# Computed binder variants against a cyclic nucleotide-binding domain

The target was a cyclic nucleotide-binding domain-containing protein from unclassified Candidatus Riflebacteria, and the binder was an 87-residue minibinder.

Target sequence: MLSGVCLFNGLDPEMLNSAAGYMETAHFKAGETIFKEGDAGDEMLILASGKVEILQILVMRDEDQDFAEKDKTLIVLDAETLPVFGEMALLESSPRTATVKALSDCLTWKILRDRFTEFCLKHPAGGVIAMKNLAALISTRLRKANKDVLKLTTALSIVLKR

Starting binder sequence: SEEEEEELEEKKRELVEESVEFLRAYLELGGAVKPSFISRLKRRFPGYREDPRFREFVRNVAEVLEEFPQEGSKFLAAILRRFFNLR

The two are predicted to dock like this:
């Protein structure tokens, strides 16, 4: 089951069983908020069953009054691909950057940052593989981000010329 | 006036700069919006919230942002429309 998770790609079955010992299960009811933007985050989650949606909340503030504007991100994650979310928490302590809500009853596997570190220290070969997979995931996302910024810069340059 | 036109064009460039930086920061921070963004808009564009020529430019920028296939750009468009009182 964990063999389909991108973080653990390349781990043999015995190492996957060891990694499972560092995880916990968590259940969420349909409509339940799994975590909110701004929460302290120290765990990554894997969606094992169900569907979640990822939401972004924008806050517009004026010195005279607070004004909140919510911008919905209609990113829906389905457990069919065993998607990961909250993975940056494995590398650093930082606030959550989005709100995740269960769209259906969900089963998740979760791993705390300290437990991931412990796994890597106790199982260096497996840890190297997991860390390389995490680096590849981040690298892919960074490359897409850089491409998107370049495309936007080009598009807005055209607006300036009009 | 010629000075007024030149100042307007510089402010247009400044808005584009803020928009690109917004998306860059948004992507680097994993979707977070920097709290200082609204304060920078207020400081850099005083009086431009009421200028019809500038508001039309901002509308054009927002339209590009809305069509761009990136979540952060759509968020920025919503912010700009609200800040500059656009529909």
């Amino acid at each position: 089951m964990l063999s389909g998770v991108c973080l653990f790609n390349g781990l043999d079955p015995e190492m996957l069983n060891s990694a499972a010992g560092y995880m916990e299960t968590a259940h969420f009811k349909a409509g339940e908020t799994i975590f909110k933007e701004g929460d302290a985050g120290d765990e990554m989650l894997i969606l094992a069953s169900g569907k979640v949606e990822i939401l972004q909340i924008l806050v517009m503030r004026d010195e005279d009054q607070d004004f909140a504007e919510k911008d919905k991100t209609l990113i829906v994650l389905d457990a069919e691909t065993l998607p990961v979310f909250g993975e940056m928490a494995l590398l650093e302590s930082s606030p959550r950057t989005a709100t995740v809500k269960a769209l259906s009853d969900c089963l998740t596997w979760k791993i705390l940052r300290d437990r991931f570190t412990e796994f890597c220290l106790k199982h260096p070969a497996g840890g190297v593989i997991a860390m390389k997979n995490l680096a590849a995931l981040i690298s892919t996302r960074l490359r897409k981000a850089n491409k998107d910024v370049l495309k936007l810069t080009t598009a807005l340059s055209i607006v300036l010329k009009r | 006036s010629e000075e007024e036109e030149e100042e307007l064009e510089e402010k247009k460039r400044e808005l584009v700069e803020e928009s690109v930086e917004f998306l860059r920061a948004y992507l680097e921070l994993g979707g977070a919006v920097k709290p200082s963004f609204i304060s920078r808009l207020k400081r850099r564009f005083p009086g431009y919230r009421e200028d019809p020529r500038f508001r039309e430019f901002v509308r054009n920028v927002a339209e590009v942002l809305e069509e761009f296939p990136q979540e952060g750009s759509k968020f920025l468009a919503a912010i700009l429309r609200r800040f500059f009182n656009l529909r």

Nothing here was measured in the laboratory: the structures and the effects on binding are all computational predictions.

## Binder helix 4 and the loop before it

The first variant carried the edit I79Y, on binder helix 4. The complex formed by the target and this binder was predicted to be looser than with the reference, which stayed as it was. I79 had packed against L58 and M60 on the target's strands, whereas Y79 could not be placed with confidence. A plausible reason is that tyrosine, larger and more polar, suited this greasy spot less well than isoleucine.

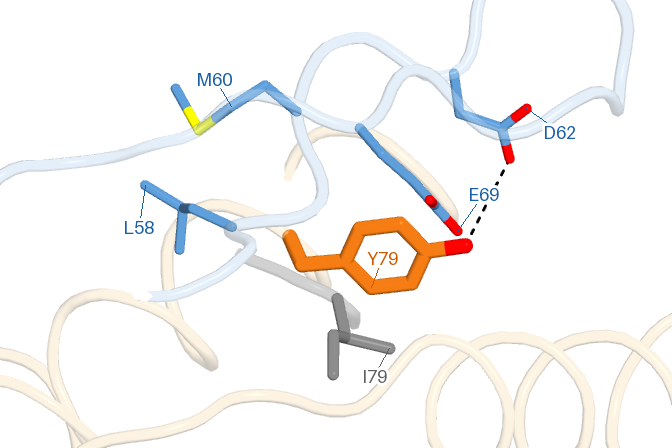
Close-up of I79Y, with the old side chain in gray, the new one in orange and target residues L58, M60, D62 and E69 in blue. The close-ups each come from a single predicted structure, whose polar contacts are dashed; only those that persist from model to model count as bonds in the text.

The next variant combined A32E and S39N on helix 2 with Q70Y in the loop before helix 4. With all three edits made, binding to the target was predicted to improve, and they were carried forward together. Q70 had only brushed target D148, while Y70 packed against A145, D148 and V149. E32 made no steady contact and N39 only grazed D62. Nearby, P69 gained D148 and S73 gained L152, though L65 lost L152. The broad aromatic ring of Y70 may have helped, but the edits were not tested apart.

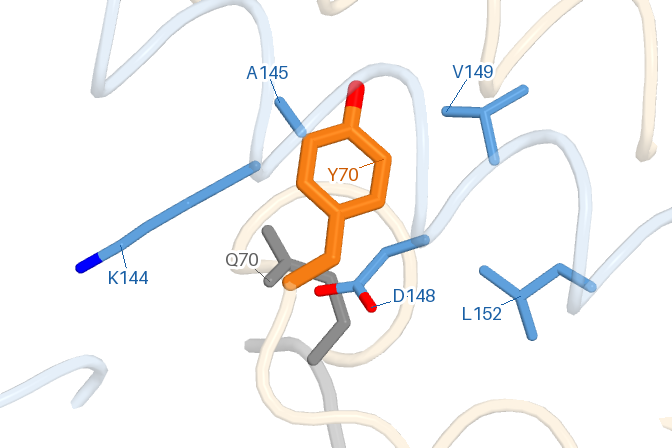
Close-up of Q70Y, with target residues K144, A145, D148, V149 and L152.

I79Y was then made in this new reference. It was predicted to lower binding to the target, so the reference kept I79. This time Y79 was placed, packing on M60 and F67 where I79 had touched M60 alone. The binder shifted, however. V20 and L65 gained L152 and N60 gained V159, but Y26 lost its hydrogen bond to Q56, P69 lost D148 and Y70 lost A145. The extra local contact perhaps did not repay the rearrangement needed to fit a larger side chain.

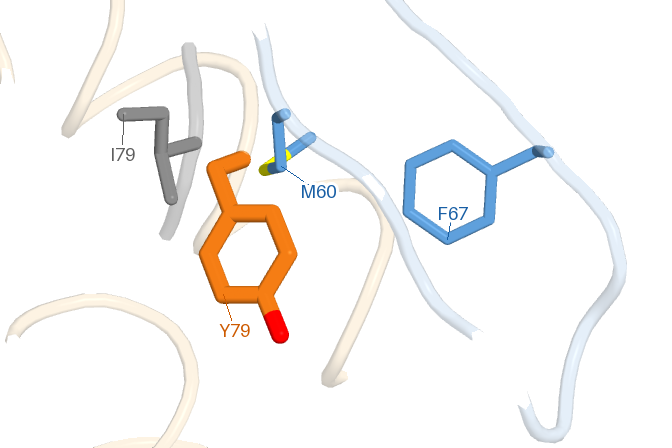
Close-up of I79Y with the old binder laid onto the new pose, showing target residues M60 and F67.

## Helix 2, the loop and helix 1

Another variant joined G31Q and I38A on helix 2 with F68W in the loop. Its complex with the target was predicted to be much looser than the reference's, and none of the edits was kept. In the reference, G31 lay near Q56, I38 packed on M60, and F68 covered D148, K151, L152 and A155 on the target's helices. None of the three new side chains could be placed confidently. Cutting I38 down to alanine removed greasy surface facing M60, which may have contributed, but the three edits cannot be separated.

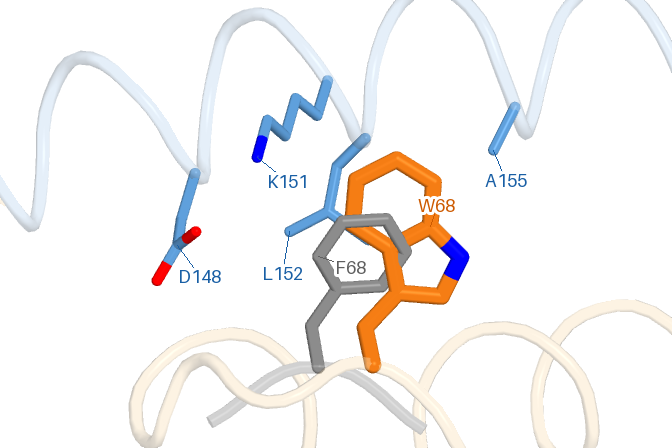
Close-up of F68W laid onto the earlier design's pose, with target residues D148, K151, L152 and A155.

S19T, on helix 1, was tried alone. With this edit, binding was predicted to be badly compromised, and S19 stayed. The serine had made only marginal contact with target L156, and the threonine had no confident placement. The change adds a single methyl group, and the contacts do not explain so large a drop.

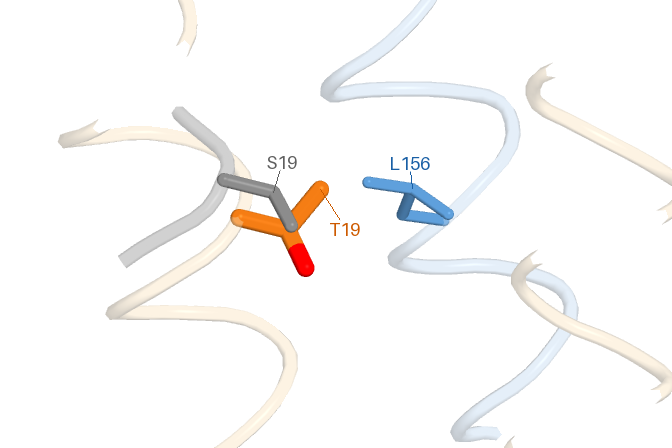
Close-up of S19T, with target residue L156.

F68S changed the same loop position as F68W, this time to a small side chain. It was predicted to raise binding to the target, and S68 entered the reference. F68 had packed on D148, K151, L152 and A155, while S68 kept only L152. Around it, V64 gained A155, L65 gained L156 and E71 gained I75. In exchange, P69 lost D148, S73 lost L152, and R82 lost a hydrogen bond to the backbone of target A68. One reading is that the smaller side chain let neighboring residues settle closer to the target.

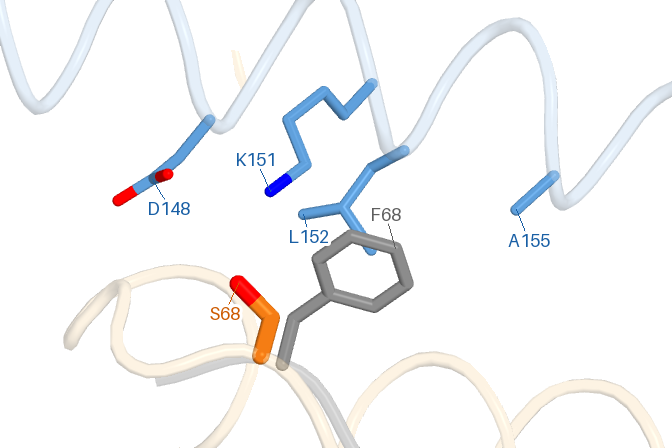
Close-up of F68S, with target residues D148, K151, L152 and A155.

## The strand face near K70, and neighboring positions

R82E reversed a charge on helix 4. The complex with this binder was predicted to be tighter than the reference's, and E82 was carried forward. R82 had packed on L58 and M60. E82 kept both, and also packed on K70 and formed a salt bridge with it. The likely reason is simple charge pairing: an acid suits a lysine better than an arginine does.

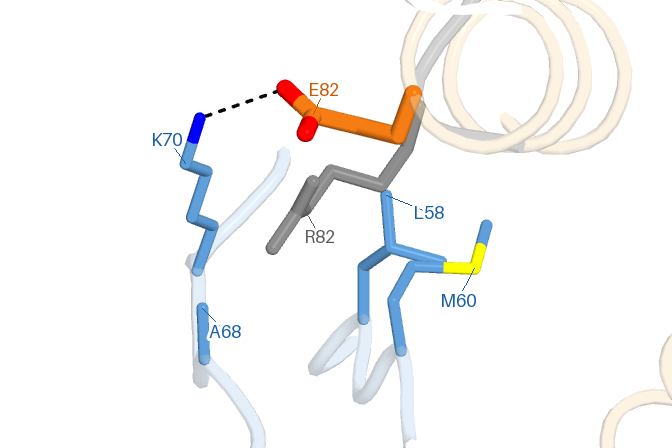
Close-up of R82E, with target residues L58, M60, A68 and K70.

A triple variant brought together K34Q on helix 2, Y70H in the loop and F75I on helix 4. With these edits, binding was predicted to be severely compromised, and the reference did not change. K34 had hydrogen-bonded to the backbone of target I57, and Q34 made no steady contact here. H70 touched the same A145, D148, V149 and L152 as Y70, and I75 kept Q56 while adding L74. Elsewhere, G31 gained a backbone hydrogen bond to Q56 and L65 traded L156 for L152, while L27 lost V149 and K42 lost its hydrogen bond to the backbone of R61. Which edit did the damage cannot be read from these contacts.

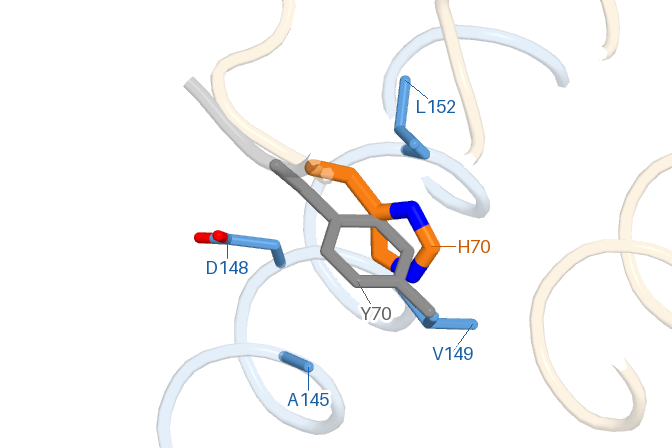
Close-up of Y70H, with target residues A145, D148, V149 and L152.

P35R, on helix 2, was predicted to leave binding to the target essentially intact, and P35 was retained. Neither the proline nor the arginine made a steady contact with the target, which fits the absence of any clear effect.

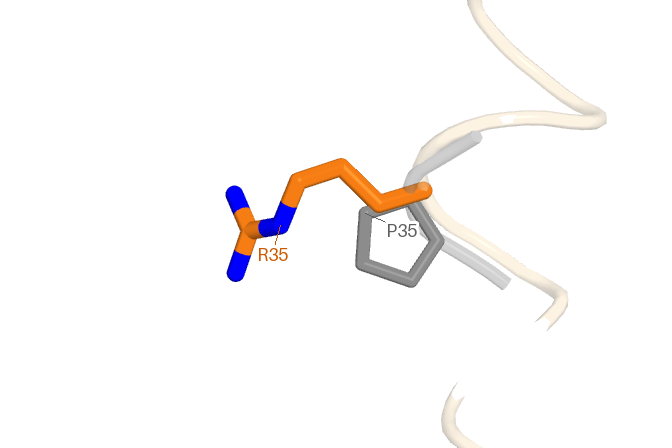
Close-up of P35R, where no target residue is near enough to be drawn.

The following variant combined L27K on helix 1 with F75V and E82R on helix 4. Its complex was predicted to be much looser than the reference's, so all three edits were dropped. K27 packed on L142, A145 and N146 and hydrogen-bonded to N146, in place of L27's packing on A145 and V149. V75 barely reached Q56 and L58, where F75 had packed on Q56. R82 moved to F67, giving up L58, M60 and the salt bridge with K70. S73 gained L152, but K34 lost its hydrogen bond to I57. Restoring a positive charge near K70 was probably unfavorable, though the other two edits may also have counted.

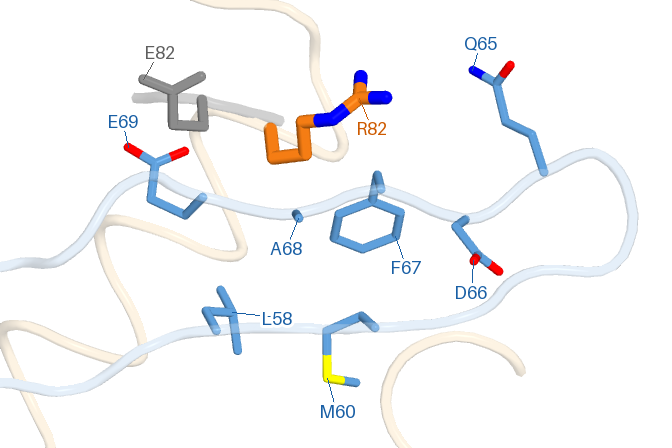
Close-up of E82R, with target residues L58, M60, Q65, D66, F67, A68 and E69.

I79Y was made once more, now beside E82. With it, binding was predicted to be severely compromised, and I79 remained. The isoleucine had packed on L58, and the tyrosine again had no confident placement. As before, a larger, more polar side chain appears poorly suited to this greasy spot.

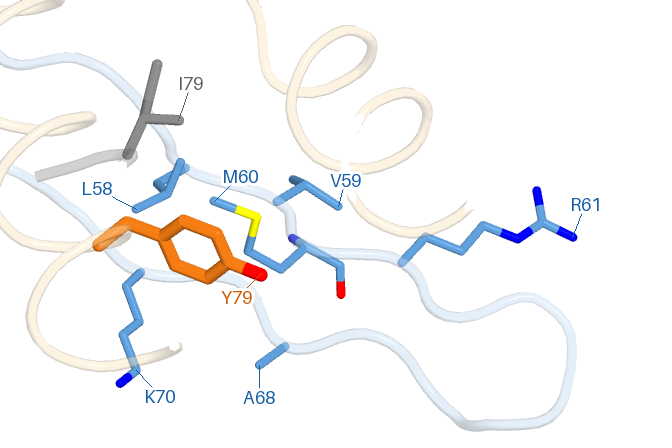
Close-up of I79Y laid onto the earlier design's pose, with target residues L58, V59, M60, R61, A68 and K70.

## The strand backbone at I57, and the helical groove

K34T shortened a side chain on helix 2. It was predicted to lower binding to the target strongly, and K34 was kept. The lysine's hydrogen bond to the backbone of I57 disappeared, and T34 merely grazed V59. The pose shifted as well: L27 gained N146, while V61 lost L156 and E71 lost L74. Threonine is probably too short to make the bond that lysine made.

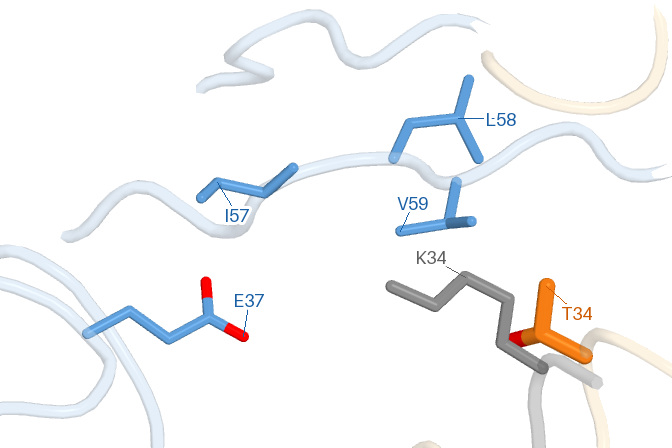
Close-up of K34T, with target residues E37, I57, L58 and V59.

R13H, on helix 1, gave a complex predicted to be about as tight as the reference's, and R13 was retained. Both side chains packed on target L160, which may be why little changed, although L65 lost its contact with L156.

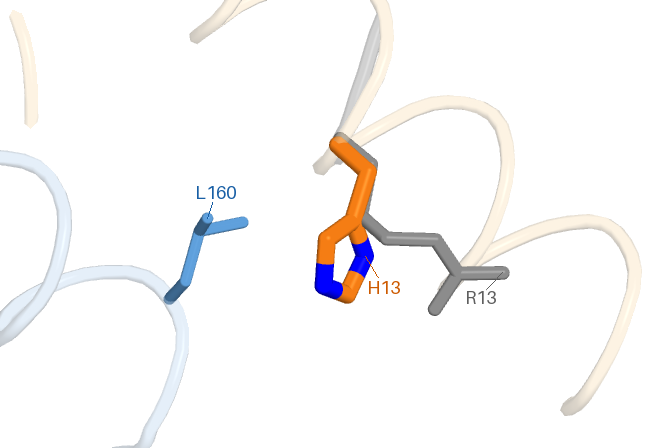
Close-up of R13H, with target residue L160.

K34Q was next made alone. With this edit, binding was predicted to improve, and Q34 was carried forward. K34 had hydrogen-bonded to the backbone of I57. Q34 bonded to the backbones of both I57 and V59 and packed on L58, while E32 gained a backbone hydrogen bond to target E37. Glutamine, uncharged but polar and long enough to reach, seemed to suit this stretch of strand. The earlier triple variant's large drop therefore more likely arose from Y70H, F75I or the combination.

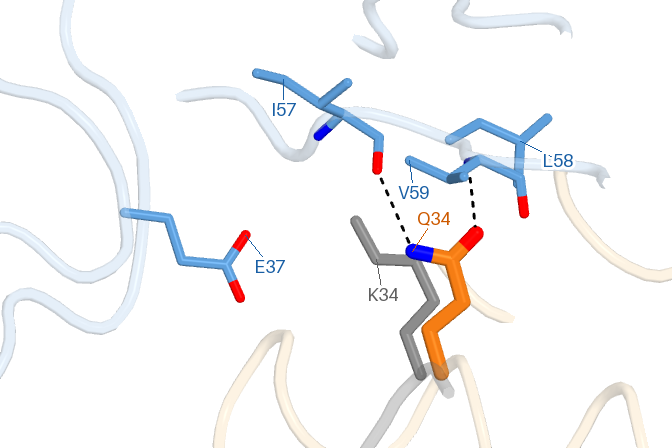
Close-up of K34Q, with target residues E37, I57, L58 and V59.

Another triple variant placed L23K on helix 1, L65N on helix 3 and F75E on helix 4. It was predicted to lower binding to the target greatly, and the reference stood. L23 had packed on V149 and L152, L65 on L156, and F75 on Q56 and L58. In a different pose, K23 only grazed A20, and neither N65 nor E75 made steady contact. Charged or polar groups probably could not replace greasy ones here, though the edits were not separated.

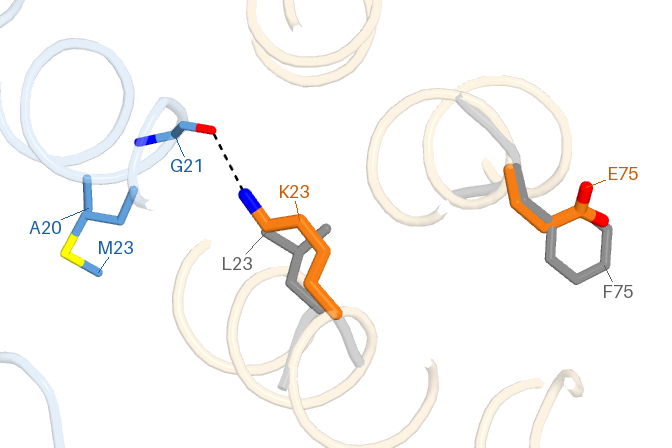
Close-up of L23K and F75E with the old binder laid onto the new pose, showing target residues A20, G21 and M23.

The best design overall was thus the reference carrying A32E, S39N, Q70Y, F68S, R82E and K34Q, predicted to bind far better than the starting binder.

Final binder sequence: SEEEEEELEEKKRELVEESVEFLRAYLELGGEVQPSFINRLKRRFPGYREDPRFREFVRNVAEVLEESPYEGSKFLAAILREFFNLR

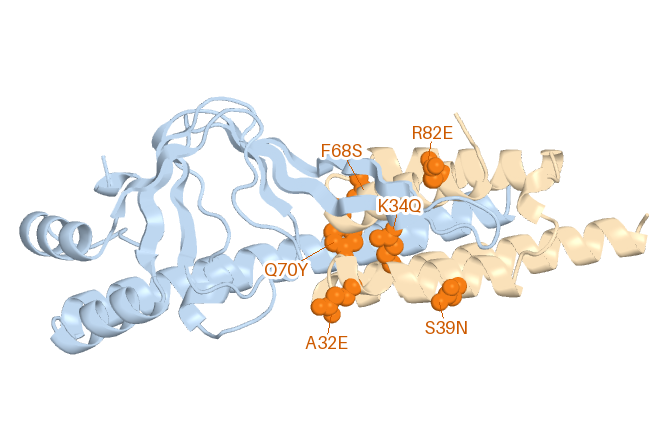
The whole final complex, with the target in pale blue, the binder in pale orange and the side chains that differ from the start as orange spheres.

## What this target wants from a binder

The predictions favor a greasy core. L23, L27, V64 and L65 on the binder faced the target's helices around A145, V149, L152, V159 and L156, and polar replacements at 23, 27 and 65 appeared only in combinations that fared far worse. At 79, next to L58 and M60, isoleucine was preferred over tyrosine in every background tried. At 75, phenylalanine was kept over isoleucine, valine and glutamate, but never in a test of that position alone.

Polar groups paid where they had a definite partner. An acid at 82 suited K70, and a glutamine at 34 suited the backbone of I57 and V59, where threonine fell short. At 70, an aromatic tyrosine beside A145, D148 and V149 looks favorable, although its edits always came with others. At 68, a small serine beat phenylalanine, and tryptophan failed only in company.

The main things to avoid are a positive charge near K70, bulk at 68 and polar groups facing the greasy patches. S19 is best left alone, for reasons the contacts do not show, while 13 and 35 tolerated the changes tried.